Q: What is the target, and where does the binder sit?

A: It is the ribonuclease VapC, and a nanobody is modelled against several of its helices and adjoining loops. All structures and outcomes here are predictions, with no affinity measurements behind them.

Q: I have both chains, each numbered sequentially rather than by an antibody scheme.

Target: MSAEFADTNVILYLLDNGPKADCAEEILGHRPRISVQVLNETLVNCRRKAGLSWEEAGAFLEGVRALCPVESLTIQTHDVGRALAERYGFSIYDSIIVASALVAGCTTLWSEDMQDGLLVEGQLRIVNPFA

Starting nanobody, the first reference: QVQLVESGGALVQPGGSLRLSCAASGFRSSGQLVSWYRQAPGKEREWVAAIISAIGFASYEDSVKGRFTISRDDARNTVYLQMNSLKPEDTAVYYCARVVFPGSDGERYWGQGTQVTVSS

Computed backbone of the complex, before any changes:
């Protein structure tokens, strides 16, 4: 099981037409784990921002799921996430992703949008791979 | 300057094969989702297949599964659609498409299309 977890922006950079797409490709080659929340946010971005059709968005999500093990959202994920939002000031959706990574036992969370280098709960290091 | 150019369309007999090419310039050679669409006369453009080459995943519309294969040559920045066991209902103009996402609304780029005609 991978000790790495990936945030939504890492997944979405596969659609980029620049060097961040190369970086995202390398990280996903590690087969990091992702939350169901990442799948949901990816779908929203694929449909609303990237303009992918339902078929294209579905194909993209199938590909991501084939590569990355997916962690379910549970009551535990919610409870941990809510506590993290209060403690660290994350948005609720970011907190759910961080909580999913913590509950999965991961030690690295790849993300552009959170504080690079932050060590969450003494366990999970947030790393911006695009810095 | 971003450009997609399809080629390989032809007239073929039922049961025949064709390979379509989508050559790209100004795009990354890997990592993006590339789709094939087709449009028969008087019909709406419909999705046929997609490939996410960076993660080695291809997906197909049900009616072409097992007959069509999408693939990529990164060195040539070209995506292929191998079409086998062609049927008259495969007759259409075939388009490749990509989306450049970092734009605020996602710009979709199409090629000019290549005509495939399956007729005896």
């Amino acid at each position: 099981m991978s000790a790495e977890f990936a945030d939504t922006n890492v997944i979405l950079y596969l659609l980029d037409n620049g060097p961040k797409a190369d970086c995202a490709e390398e990280i996903l080659g590690h087969r990091p784990r992702i939350s169901v929340q990442v799948l949901n946010e990816t779908l929203v971005n694929c449909r609303r921002k990237a303009g992918l059709s339902w078929e294209e968005a579905g194909a993209f999500l199938e590909g991501v799921r084939a590569l990355c093990p997916v962690e379910s959202l549970t009551i535990q994920t919610h409870d941990v996430g809510r506590a993290l939002a209060e403690r660290y000031g994350f948005s609720i959706y970011d907190s759910i992703i961080v909580a999913s990574a913590l509950v999965a036992g991961c030690t690295t969370l790849w993300s552009e949008d959170m504080q690079d280098g932050l060590l969450v709960e003494g366990q999970l290091r947030i790393v911006n791979p695009f810095a | 300057q971003v450009q997609l150019v399809e080629s390989g369309g032809a007239l073929v007999q039922p049961g025949g094969s064709l390979r379509l090419s989508c050559a790209a310039s100004g795009f990354r050679s890997s990592g993006q989702l590339v789709s094939w669409y087709r449009q028969a006369p008087g019909k709406e453009r419909e999705w046929v297949a997609a490939i996410i080459s960076a993660i080695g995943f291809a997906s197909y519309e049900d009616s072409v599964k097992g007959r069509f294969t999408i693939s990529r040559d990164d060195a040539r920045n070209t995506v292929y659609l191998q079409m086998n066991s062609l049927k008259p209902e495969d007759t259409a103009v075939y388009y490749c498409a990509r989306v450049v996402f970092p734009g605020s609304d996602g710009e979709r780029y199409w090629g000019q299309g290549t005509q495939v005609t399956v007729s005896s």

What does lysine in place of the binder's Arg28, in CDR1, do?

A: The mutant ranks about the same, so the reference stays. Lysine keeps the backbone hydrogen bond to target Asn17 but loses arginine's packing there and its salt bridge to Asp22, which suggests those contribute little.

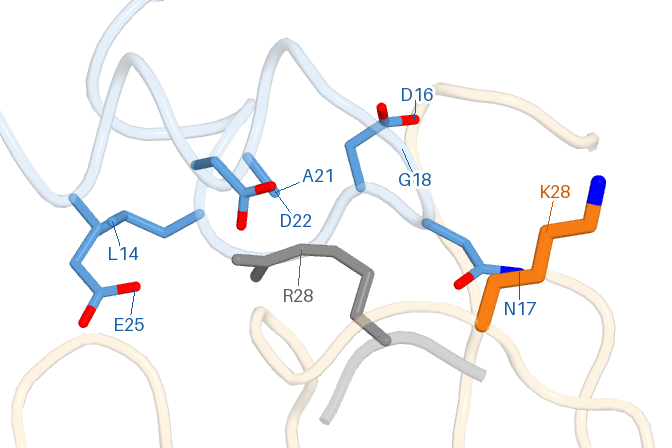
Lysine (orange) in place of Arg28 (gray), with target residues in blue, including Asn17, Gly18 and Asp22. These views use one predicted model apiece and draw its polar contacts as dashes; only those that persist from model to model count as bonds in the text.

Q: And phenylalanine in place of Gly31 with arginine in place of Ser35, both in CDR1?

A: The calculation strongly disfavors them. Phenylalanine reaches target Leu14, Phe60 and Leu67, and arginine trades serine's hydrogen bond to target Glu56 for a salt bridge. But the nanobody shifts and loses hydrogen bonds to target Asn17, perhaps because one or both side chains are too bulky.

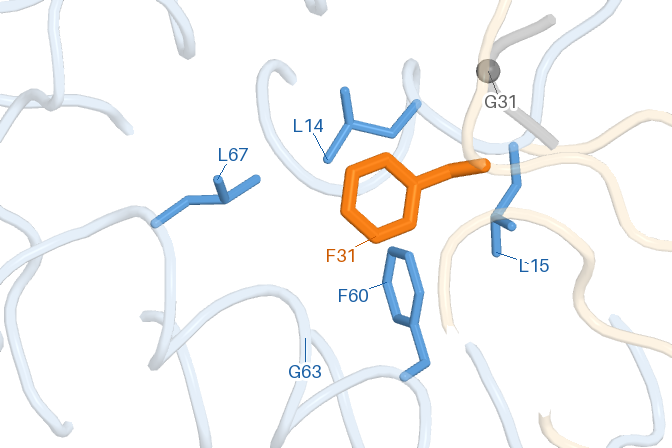
Phenylalanine in place of Gly31, near target Leu14, Phe60 and Leu67.

Q: What about aspartate in place of Ser30 in CDR1, with tyrosine in place of Ser104 in CDR3?

A: The ranking hardly moves, and neither is kept. Tyrosine gains contacts with target Asn9, Leu12 and Tyr13, while aspartate gives up a hydrogen bond to target Glu25 and brings negative charge near that residue and Asp22. The effects may cancel.

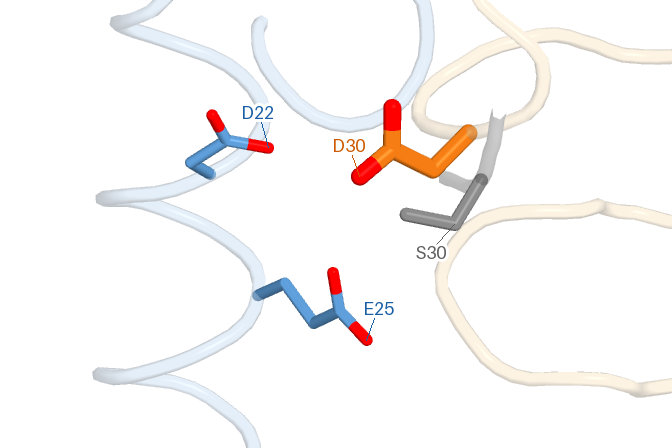
Aspartate in place of Ser30, beside target Asp22 and Glu25.

Q: Phenylalanine in place of Leu33, in CDR1?

A: The modelled interface improves, and this becomes the reference. Leucine rested against target Glu56 and Phe60; the ring keeps both and adds Leu15, Leu52 and Ala59. It probably fills this largely hydrophobic patch more completely.

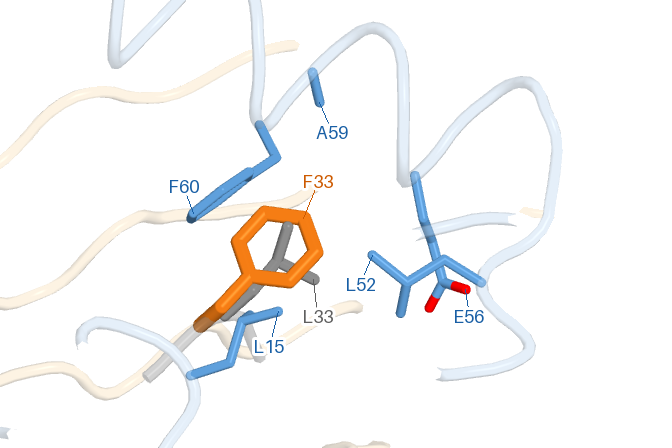
Phenylalanine in place of Leu33, among target Leu15, Leu52, Glu56, Ala59 and Phe60.

Q: Leucine in place of Arg28, with lysine in place of Val99 in CDR3?

A: That mutant ranks far worse. Leucine keeps none of arginine's contacts with target Asn17, Gly18 and Asp22. Lysine hydrogen-bonds to the backbone of target Ala50, but puts a charge where valine met the target's nonpolar Ala50 and Leu52. Either edit could be responsible.

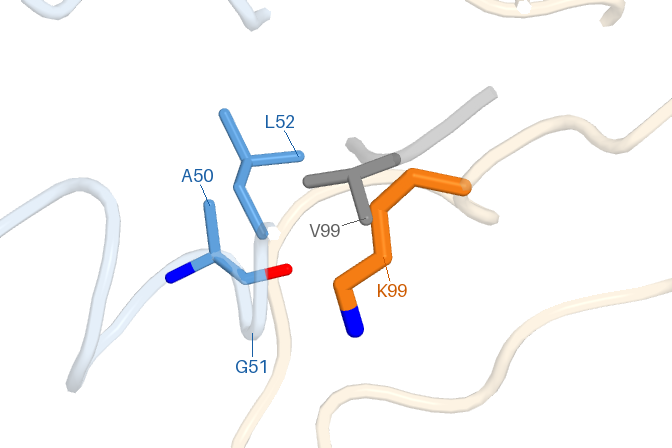
Lysine in place of Val99, by target Ala50, Gly51 and Leu52.

Q: How about tyrosine in place of Gly31, with leucine in place of Ile55 in CDR2?

A: The pair is expected to hurt. Leucine extends isoleucine's contacts with target Gly63 and Leu67 to Leu14, Phe60 and Val64, but tyrosine finds no stable partner. The binder's Phe33, Ile52 and Val100 each lose a contact, so neighboring packing may be disturbed.

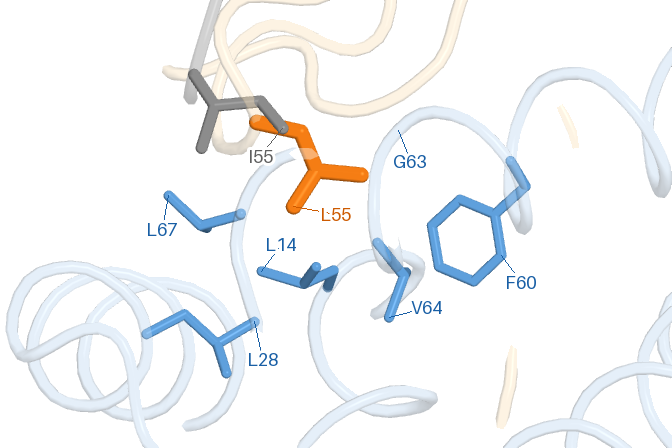
Leucine in place of Ile55, near target Leu14, Phe60, Val64 and Leu67.

Q: Leucine in place of Ile52 and phenylalanine in place of Ala54, both in CDR2?

A: The calculation favors this mutant, making it the reference. Leucine touches target Phe60 and Gly63, as isoleucine did. Where alanine met only target Glu25, phenylalanine also covers Leu28, Gly29 and Leu67. That added hydrophobic contact may help, though this mutant cannot separate the two edits.

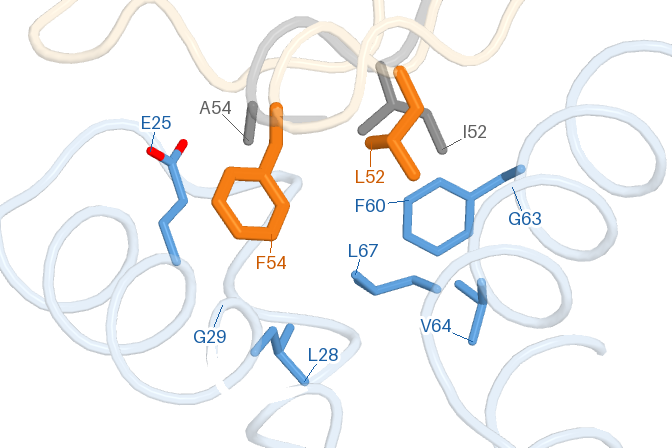
Leucine in place of Ile52 and phenylalanine in place of Ala54, with target Glu25, Leu28, Phe60 and Leu67.

Q: Isoleucine in place of that Phe54, with serine in place of Gly106 in CDR3?

A: Together they are predicted to boost binding, and both join the reference. Isoleucine holds target Glu25, Leu28 and Leu67, dropping Gly29. Glycine only grazed target Lys49 and Ala50, and serine makes no lasting contact. These contacts do not readily explain the gain.

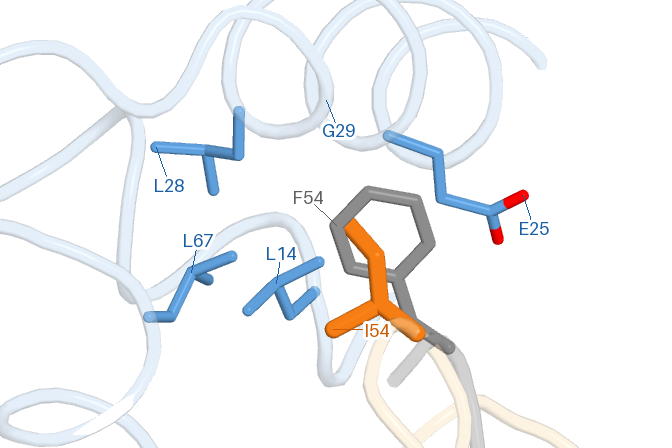
Isoleucine in place of Phe54, by target Glu25, Leu28 and Leu67.

Q: What of aspartate in place of Ser35, with tyrosine in place of Phe101 in CDR3?

A: The mutant ranks far worse and cannot be placed reliably on the target. Serine hydrogen-bonded to target Glu56, which aspartate might repel. Phenylalanine nestled among target Leu12, Leu15, Asn45, Lys49 and Ala50, where a hydroxyl might not fit. Both ideas rest on the old contacts alone.

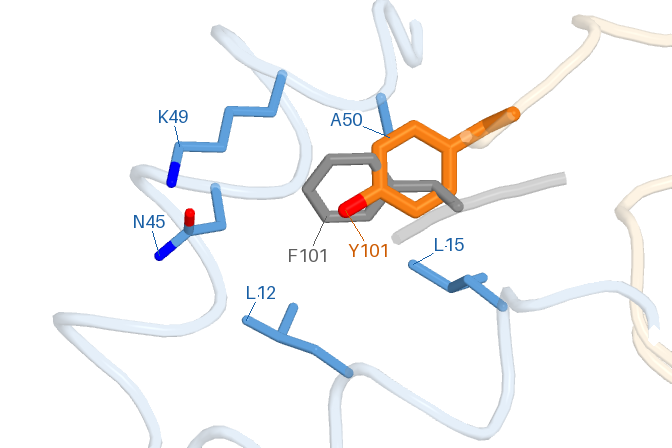
Tyrosine in place of Phe101, with target Leu12, Leu15, Asn45, Lys49 and Ala50.

Q: Tryptophan in place of the binder's Leu52?

A: The modelled interface deteriorates sharply. Beyond target Phe60 and Gly63, tryptophan reaches Leu14, Val64 and Leu67. However, binder Ile54 loses target Leu28 and Leu67, and binder Ile55 loses target Ala66. The large ring seems to crowd out its neighbors.

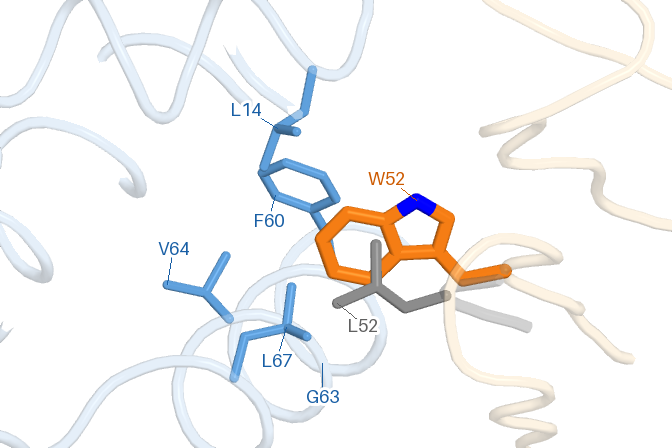
Tryptophan in place of binder Leu52, among target Leu14, Phe60, Val64 and Leu67.

Q: Threonine in place of Arg28?

A: The calculation is indifferent, so arginine stays. The salt bridge to target Asp22 goes, while threonine and binder Ser29 add hydrogen bonds to the target loop from Asp16 to Gly18, possibly an even trade.

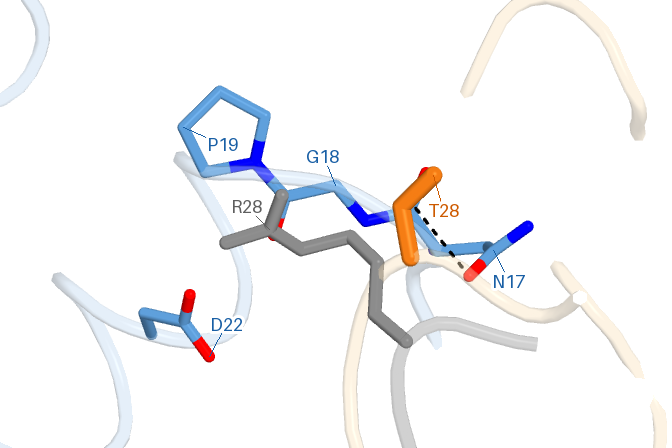
Threonine in place of Arg28, by target Asn17, Gly18 and Asp22.

Q: And tyrosine in place of Phe57, in CDR2?

A: It ranks about level and is not adopted. Both rings lie against target Glu62, Gly63 and Ala66, so the hydroxyl appears tolerated without adding much.

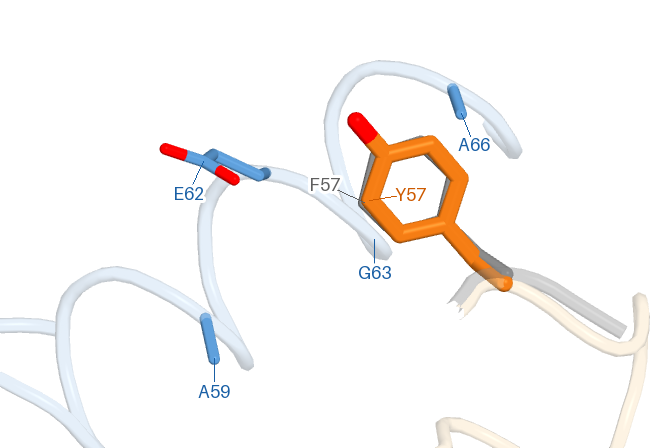
Tyrosine in place of Phe57, against target Glu62, Gly63 and Ala66.

Q: Phenylalanine in place of Ile54, with leucine in place of Phe57?

A: This is predicted to diminish binding. Phenylalanine meets the same target residues as isoleucine, whereas leucine retains target Glu62 but loses Gly63 and Ala66. Poorer coverage of that helix is a plausible cause, though the edit at 54 may share the blame.

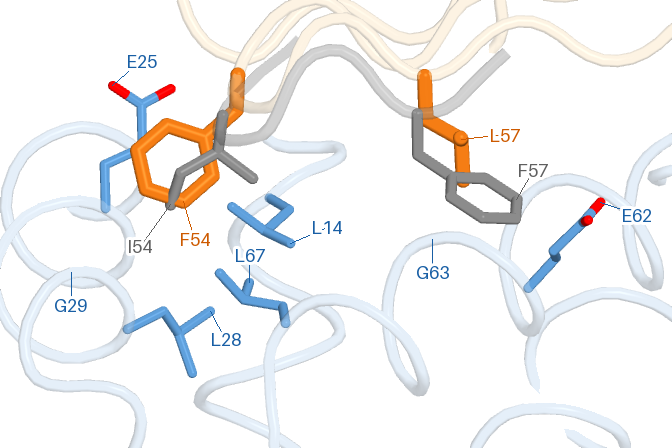
Phenylalanine in place of Ile54 and leucine in place of Phe57, with target Glu25, Leu28, Glu62 and Leu67.

Q: Serine in place of Arg28, with lysine in place of Arg108 in CDR3?

A: Little change is expected, and the reference stands. Serine keeps the backbone hydrogen bond to target Asn17 without the bridge to Asp22. Lysine preserves the salt bridge to target Glu56, suggesting either positive side chain serves.

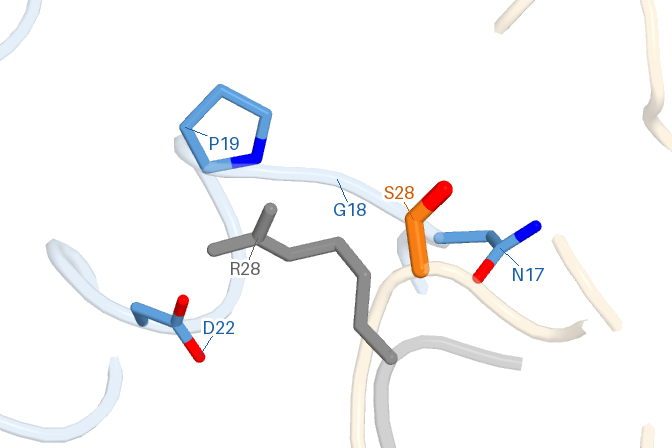
Serine in place of Arg28, near target Asn17, Gly18 and Asp22.

Q: Threonine in place of Arg28, with isoleucine in place of the binder's Leu52?

A: The calculation disfavors it. Threonine again hydrogen-bonds to target Asn17 and Gly18, and it was neutral alone, so suspicion falls on isoleucine. Like leucine, it touches target Phe60 and Gly63; its branching may fit less well, but the contacts do not show why.

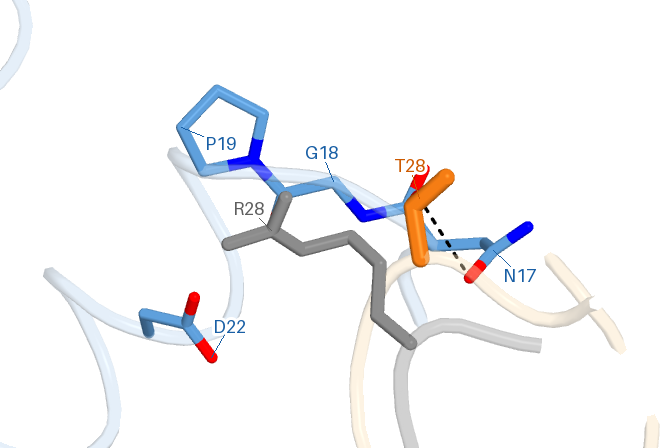
Threonine in place of Arg28, beside target Asn17, Gly18, Pro19 and Asp22.

Q: Which design comes out best overall?

A: The one with phenylalanine in place of Leu33, leucine in place of Ile52, isoleucine in place of Ala54 and serine in place of Gly106. It ranks far better than the start, and its interface is predicted with confidence.

Its sequence: QVQLVESGGALVQPGGSLRLSCAASGFRSSGQFVSWYRQAPGKEREWVAAILSIIGFASYEDSVKGRFTISRDDARNTVYLQMNSLKPEDTAVYYCARVVFPGSDSERYWGQGTQVTVSS

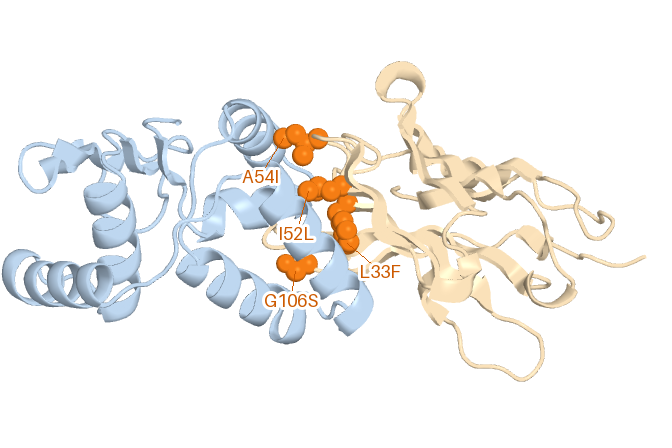
The final complex, with the target pale blue, the binder pale orange and side chains that differ from the start as orange spheres.

Q: So what does this target want from a binder?

A: The predictions favor well-sized hydrophobic side chains against its helices. On the binder, that means phenylalanine at 33, leucine at 52, isoleucine at 54 and 55, and an aromatic ring at 57, together covering target Leu28 and the helix face from Glu56 to Leu67. Binder Phe101 sits by target Leu12 and Leu15. Several of these preferences come only from paired edits.

Among polar contacts, the favored design surrounds target Glu56 with hydrogen bonds from binder Ser35 and Tyr37 and a positive charge at 108. Binder position 28 accepts several polar side chains, all retaining the backbone bond to target Asn17.

The predictions argue against tryptophan, and probably isoleucine, at binder position 52. Less certainly, they discourage aromatics at 31, charges at 35 or 99, leucine at 28, 55 or 57, and tyrosine at 101. Extra bulk appears to pay only where the surrounding packing can accommodate it.